Residue replacements in a minibinder against the right origin-binding protein

The target was the right origin-binding protein of Salmonella enterica.

Target sequence: MINIFIWIDKHIEQKITVADIVKISGYSKRHLHNIFVQHSGKAVAEYIRLKKLQRASFFLKLTNLSVIEISERFNFDSPQTFSQVFKKYYAMTPMDYRKSTQWGKNIFFKDPSKKITSFMIL

Starting binder sequence: SEEEQIEVIELLIDLLDYMDEEPELFSEAGKKELKELIDIIDKEHSIEKSKREYAGDNKELNELMEKLMRKYYERLERERRRQ

Modelled complex:
């Protein structure tokens, strides 16, 4: 039996649809919805998008890849879409995040009441 | 929170795997910041673990932290041998 979350992590740089998850898991869409809501508080598609943003945030800190290259690597429709979604969740543009000393901000939140401040370690 | 620590540690483990797969993408400045982040998380985990002596232990968190540090030190040793 495959672990869906490990599979997503291994394929996060590819386009992932709910249908892909249904196919590899054999679970119904309804069952997948329940699994992901219990695990993360998010629907399947939102979970995947947030996971991609999290990985992108670390690439912004750790690599010299451009914002455009990172957007393409994680399958956003455009760099503008990437920047808008990133700003929605991280409260700053990808370029501002790269220049900042902030790390680990906006880790997955299972419960909206647990909106935790950043891991401002540095 | 322990749940947030678990998520960060899992992500750091994945990032170390990325660095092994595509080492040319990662800058020296980025590697330095990653080291500082790992050192801080390791220190925070050690402090919290000592405080939980009678409050119960988070086995999942401890196992993940051990895995992170193992992968990190194995990577450092591989880099040292290349020189």
């Amino acid at each position: 039996m495959i672990n869906i979350f490990i599979w997503i992590d291994k394929h996060i740089e590819q386009k992932i649809t709910v249908a892909d998850i249904v196919k590899i898991s054999g679970y119904s869409k309804r069952h997948l919805h329940n699994i992901f809501v219990q695990h993360s508080g998010k629907a399947v598609a939102e979970y995947i998008r947030l996971k991609k943003l999290q990985r992108a945030s670390f690439f912004l800190k750790l690599t010299n890849l451009s914002v455009i290259e990172i957007s393409e690597r994680f399958n956003f429709d455009s760099p503008q879409t990437f920047s808008q979604v990133f700003k929605k969740y991280y409260a700053m543009t990808p370029m501002d995040y790269r220049k900042s000393t902030q790390w680990g901000k906006n880790i997955f939140f299972k419960d909206p009441s647990k909106k935790i401040t950043s891991f401002m370690i540095l | 929170s322990e749940e947030e620590q678990i998520e960060v540690i899992e992500l750091l483990i994945d990032l170390l795997d990325y660095m092994d797969e595509e080492p040319e993408l990662f800058s020296e400045a980025g590697k330095k910041e990653l080291k500082e982040l790992i050192d801080i998380i390791d220190k925070e985990h050690s402090i919290e673990k000592s405080k939980r002596e009678y409050a119960g232990d988070n086995k999942e968190l401890n196992e993940l932290m051990e895995k992170l540090m193992r992968k990190y030190y194995e990577r450092l040793e591989r880099e040292r041998r290349r020189q």

All structures and outcomes here were computed rather than measured, and real binding may differ.

The first step, Asp14→Ser/Ser27→Thr/Glu33→Tyr, was predicted to enhance affinity and became the working design. Ser14 gave up a salt bridge to target Arg55 but removed a negative charge beside target Asp9. Thr27 made a backbone hydrogen bond with target Leu62, while Tyr33 lay against target Leu62 and Trp103 and hydrogen-bonded to the Gly104 backbone. The binder also moved, so no single replacement could be credited.

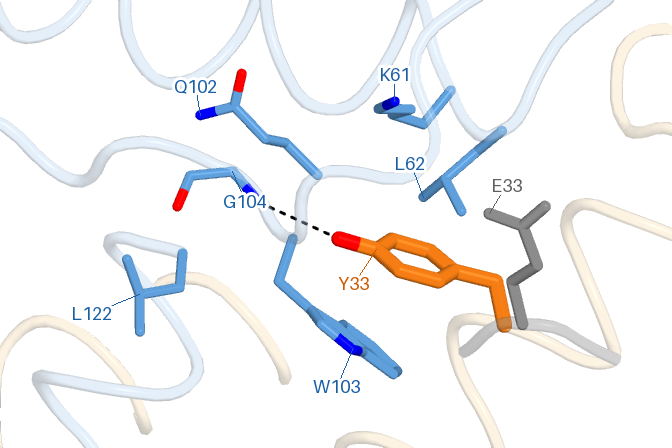
Glu33→Tyr near target Leu62, Trp103 and Gly104, with the old side chain gray, the new one orange and target residues blue. Only one of the repeated predictions is pictured each time, with dashes for its possible hydrogen bonds; the description keeps to bonds found in a majority of the models.

With Leu11→Pro/Ser14→Met, the complex was expected to be less stable, and the pair was dropped. Binder Leu11 had rested on target Gln54, Arg55 and Phe58, whereas proline kept only Phe58. Proline also disrupts helices, which probably outweighed the packing of Met14 against target Arg55.

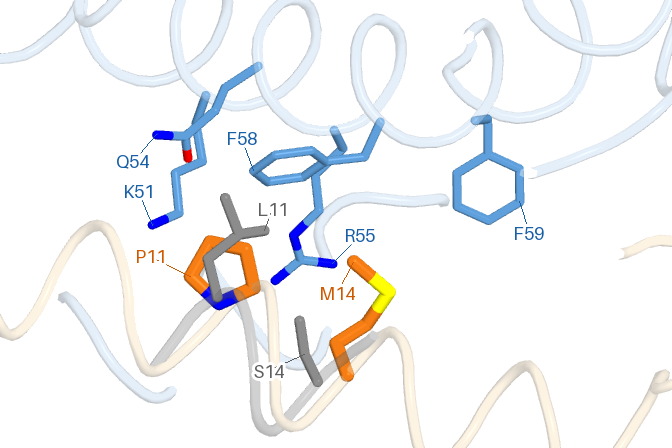
Leu11→Pro/Ser14→Met near target Gln54, Arg55 and Phe58.

The Ser1→Asp/Glu10→Lys/Glu22→Arg/Phe26→Leu variant was predicted to associate less readily than the working design and was set aside. Arg22 turned a salt bridge with target Arg73 into a meeting of positive charges, and Leu26 kept target Leu62 but lost Thr63. Either could have hurt; binder positions 1 and 10 made no lasting contact.

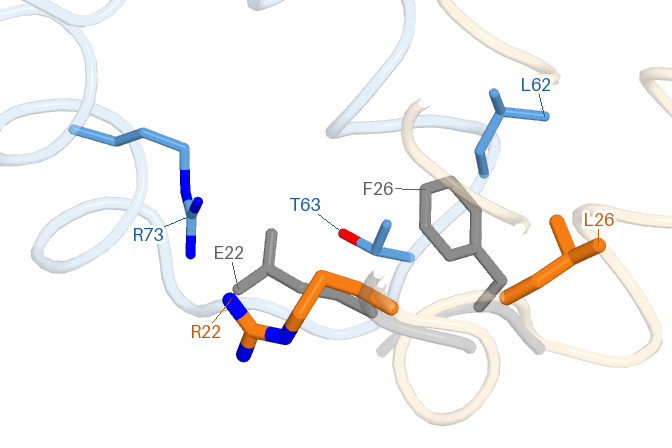
Phe26→Leu/Glu22→Arg near target Leu62, Thr63 and Arg73.

Val8→Phe/Leu25→Ile/Tyr33→Leu/Ile40→Asp appeared in the model to enhance binding and was carried forward. Val8 had touched target Met120, whereas the larger Phe8 reached Phe58, Ile107 and Phe119. Ile25 added target Thr63 to its contacts with Asn64 and Leu65. Leu33 retained only target Trp103, and Asp40 stayed clear of the interface. Better hydrophobic packing at positions 8 and 25 was a plausible explanation.

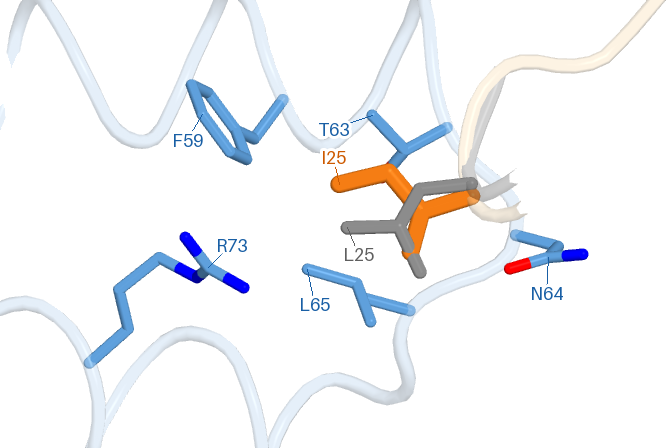
Leu25→Ile near target Thr63, Asn64 and Leu65.

Glu10→Gln/Tyr18→Glu was predicted to make the binder hold more tightly, and both replacements were kept. Neutral Gln10 settled against target Asp9, an unwelcoming neighbor for glutamate, and binder Ser14 gained a hydrogen bond to that aspartate. Glu18 traded the tyrosine's hydrogen bonds to target Glu13 and Arg55 for a salt bridge with Arg55, still touching Phe59, though its charge now lay near Glu13.

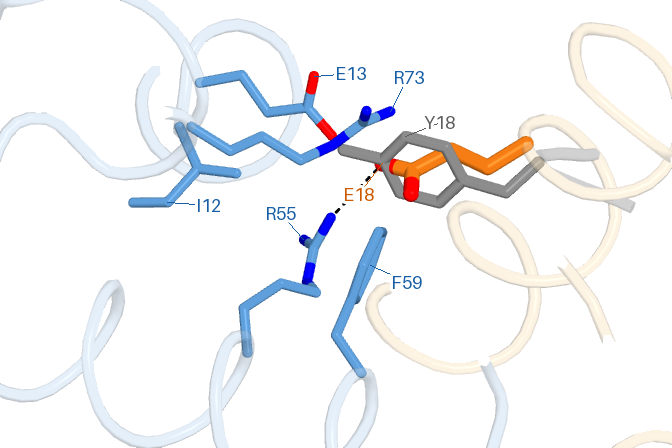
Tyr18→Glu near target Glu13, Arg55 and Phe59.

Glu4→Met/Leu15→Phe was computed to be roughly neutral for affinity and was not adopted. Phe15 met the same target residues as leucine, Phe58, Phe59 and Leu62, suggesting that this patch accepted a ring without rewarding it. Binder position 4 only grazed the target in either form.

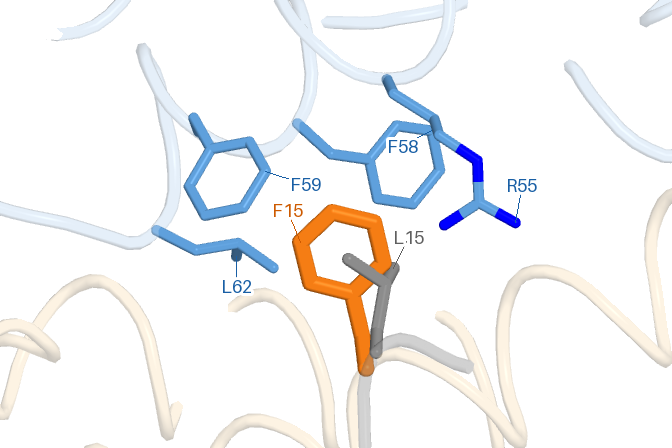
Leu15→Phe near target Phe58, Phe59 and Leu62.

Given Glu7→Gln/Ile25→Phe/Glu44→Trp, the predicted complex was less stable, so the working design stood. Binder Glu7 had hydrogen-bonded to target His39 and Tyr47 and formed a salt bridge with Lys51; uncharged glutamine lost these bonds. Phe25 also let go of target Thr63. New packing of Trp44 on target Phe108 and Ile116 apparently could not compensate.

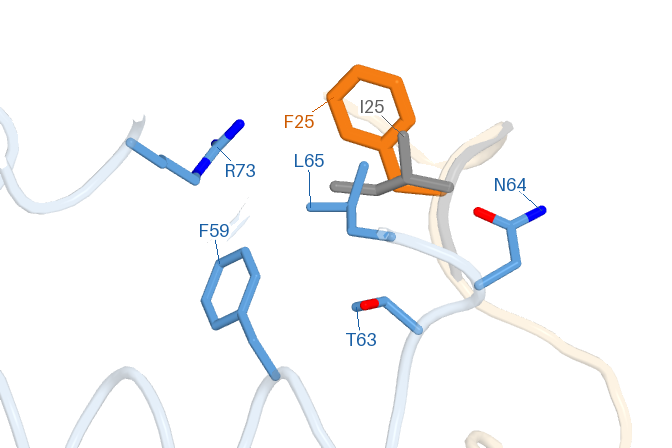
Ile25→Phe near target Thr63, Asn64 and Leu65.

The Leu37→Ile/Glu44→Asn variant was expected to associate about as readily as the working design and was not kept. Ile37 lost the leucine's contact with target Trp103 and merely brushed Phe58, while Asn44 made no stable contact. Binder Phe8 and Leu33 gained packing on target Phe119 and Leu62, respectively, perhaps offsetting the loss.

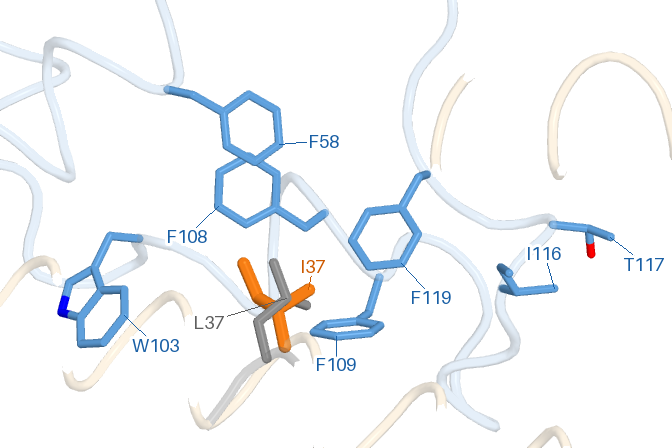
Leu37→Ile near target Phe58 and Trp103.

Modeling Asp42→Ile/Glu48→Met indicated stronger binding, and this became the working design. Neither position engaged the target before or after, so direct contacts did not explain the gain. The binder shifted, however, bringing its Glu7 against target Phe5, its Phe8 against Phe119 and its Glu60 into a hydrogen bond with Asn3.

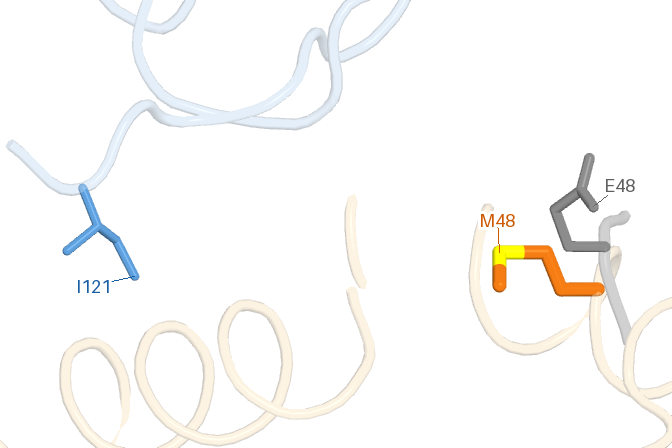
Glu48→Met with target Ile121.

Thr27→Tyr/Leu34→Ile was predicted to loosen the binder's hold greatly and was discarded. Tyr27 kept the threonine's contacts and added packing on target Leu62, which Ile34 also still touched. Yet the binder moved, its Glu7 leaving target Phe5 and its Gln10 losing a hydrogen bond to Asp9. The local contacts gave little reason for so large a drop.

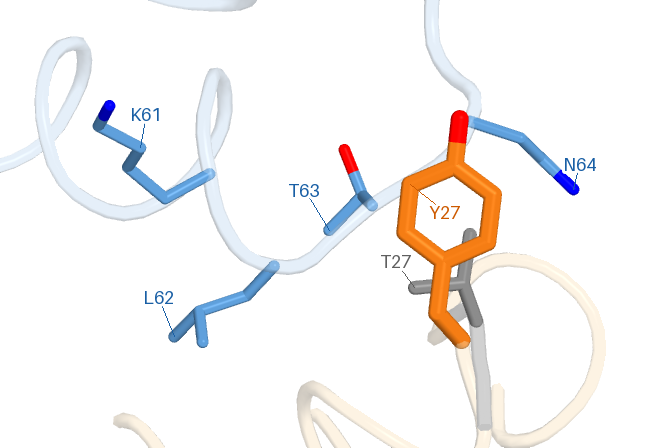
Thr27→Tyr near target Leu62, Thr63 and Asn64.

Gln5→Asn/Leu34→Ile was an essentially affinity-neutral change in the prediction and was left out. Asn5 only skimmed target Ile121, and Ile34 again stayed on target Leu62. Since Ile34 was tolerated here, the previous drop more likely came from Tyr27, perhaps too bulky for its place in the binder's loop.

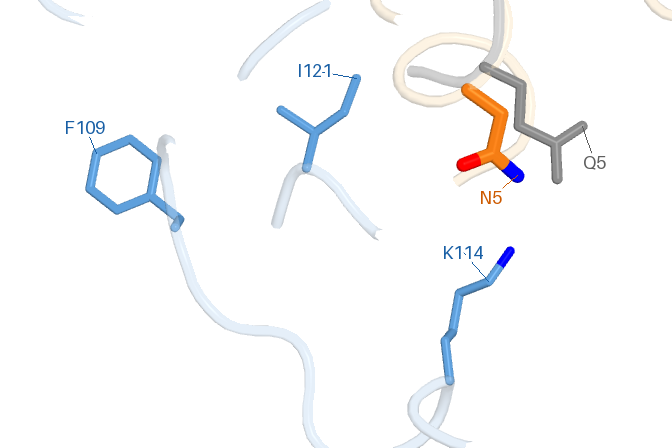
Gln5→Asn near target Phe109, Lys114 and Ile121.

With Leu11→Thr/Ile25→Thr/Gly30→Arg, the complex was expected to be far less stable, and the variant was rejected. The model could not place the binder reliably, leaving the new contacts unknown. Two hydrophobic side chains had become small and polar, one facing target Phe58 and the other Thr63 and Leu65. A long cation had also replaced a glycine near target Lys61. Any of these might have contributed.

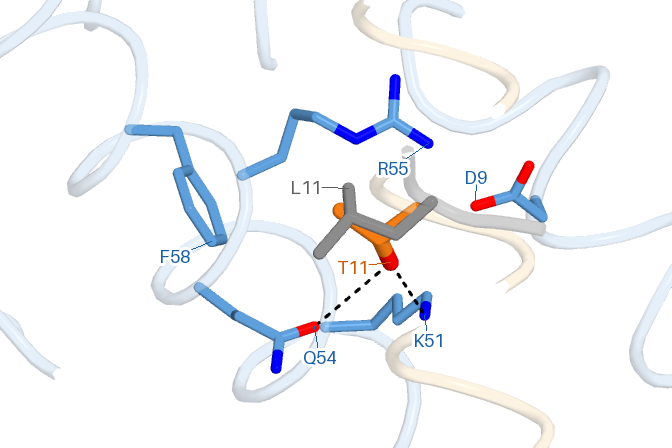
Leu11→Thr near target Gln54, Arg55 and Phe58.

The Leu15→Ile/Leu64→Ala variant was predicted to associate less readily and was not retained. Ile15 held target Phe58 and Phe59 but lost Leu62, and Ala64 gave up a faint contact with target Ile6. Further along the first helix, binder Glu7 lost its contacts with target Phe5 and Tyr47, and binder Glu3 left His39.

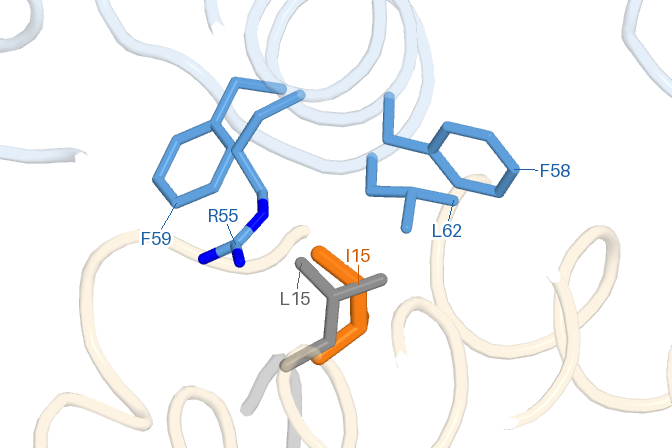
Leu15→Ile near target Phe58, Phe59 and Leu62.

Gln5→Met/Ser14→Gln/Leu15→Ile appeared in the model to impair binding, leaving the working design unchanged. Met5 just reached target Ile116, and Gln14 hydrogen-bonded to target Arg55 instead of Asp9. This time Ile15 lost target Phe59, and the same Glu3 and Glu7 contacts disappeared. The repetition suggested that branching close to the backbone suited position 15 poorly, although Ile15 was never tried alone.

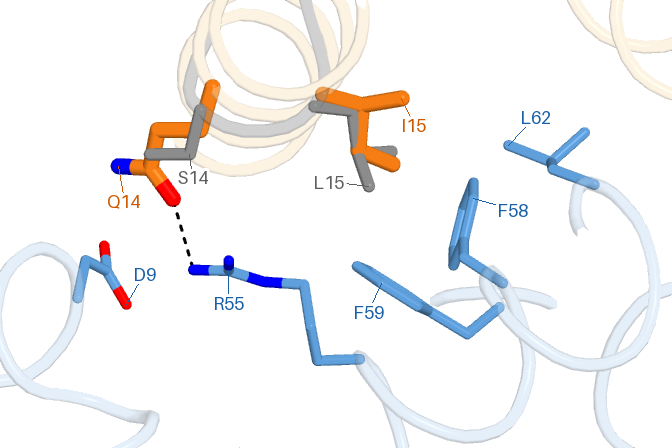
Leu15→Ile/Ser14→Gln near target Asp9, Arg55, Phe58, Phe59 and Leu62.

Phe8→Val/Ile25→Leu, restoring two starting residues, was predicted to weaken the binder's grip and was dropped. Leu25 kept the isoleucine's contacts, but Val8 touched only target Ile107 where the ring had met Phe58 and Phe119. Binder Gln10 also lost target Ile6 and Asp9. Losing the aromatic side chain seemed the likelier cause.

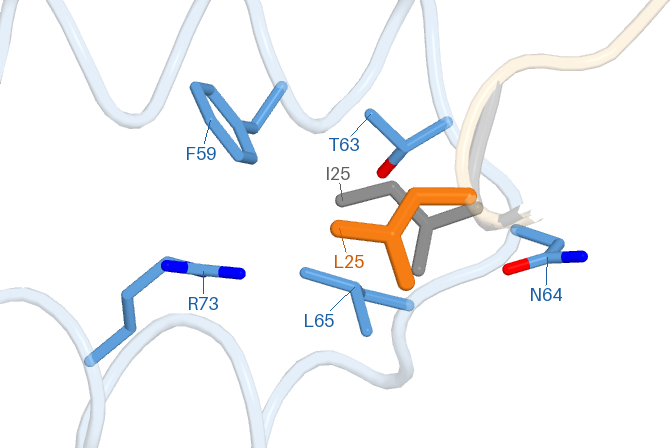
Ile25→Leu near target Thr63, Asn64 and Leu65.

Glu18→Asp/Ile41→Thr was computed to leave affinity about the same and was not taken up. Binder Glu18 had by then been pairing with target Arg73; the shorter aspartate paired with Arg55 instead and left Phe59. Thr41 kept target Phe108 but lost Ile116. Either arginine seemed an adequate partner for an acid at position 18.

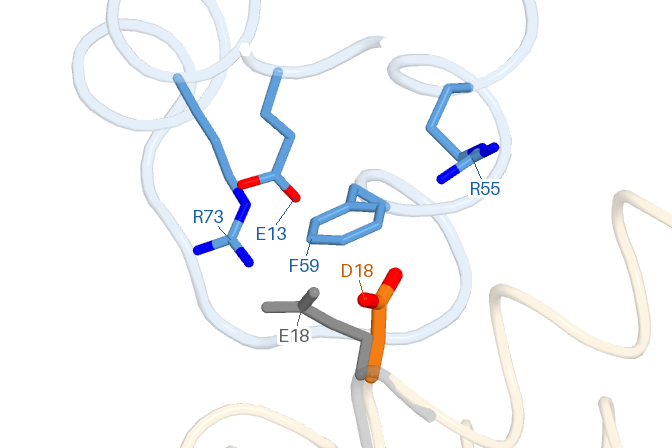
Glu18→Asp near target Glu13, Arg55, Phe59 and Arg73.

The best design overall came from the ninth step and combined the replacements of steps one, four, five and nine. It was predicted to bind far better than the starting binder, with a confidently modeled interface.

Final binder sequence: SEEEQIEFIQLLISLLDEMDEEPEIFTEAGKKLLKELIDDIIKEHSIMKSKREYAGDNKELNELMEKLMRKYYERLERERRRQ

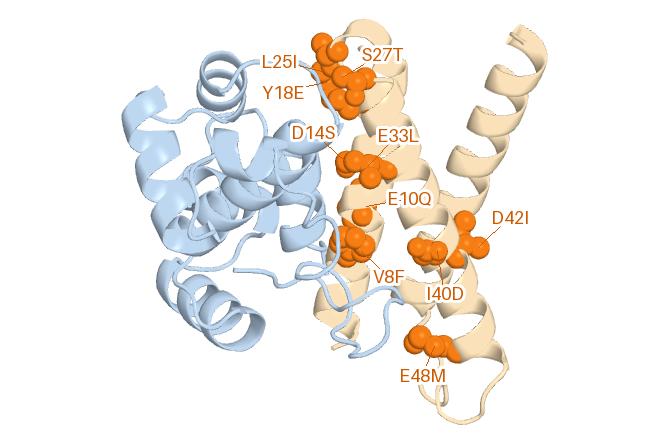
The whole final complex, with the target pale blue, the binder pale orange and side chains differing from the start as orange spheres.

For this target, the predictions favored a hydrophobic face on the binder's first helix: an aromatic at position 8 against target Phe58 and Phe119, leucine at 11, and leucine or phenylalanine at 15 against target Phe58, Phe59 and Leu62. Binder Ile25, Phe26 and Thr27 covered target Leu62 through Leu65, helped by backbone hydrogen bonds. The second helix supplied aliphatic side chains against target Leu62, Trp103 and Phe108 and tolerated modest variation.

Around this core, the predictions favored glutamate at binder position 7 for target His39, Tyr47 and Lys51, acids at 18 and 22 for target Arg55 and Arg73, and neutral polar Gln10 and Ser14 beside target Asp9. They argued against proline or threonine at 11, valine at 8, isoleucine at 15, a positive charge at 22 and a bulky ring at 27. Because replacements always came in groups, each of these preferences remained an inference.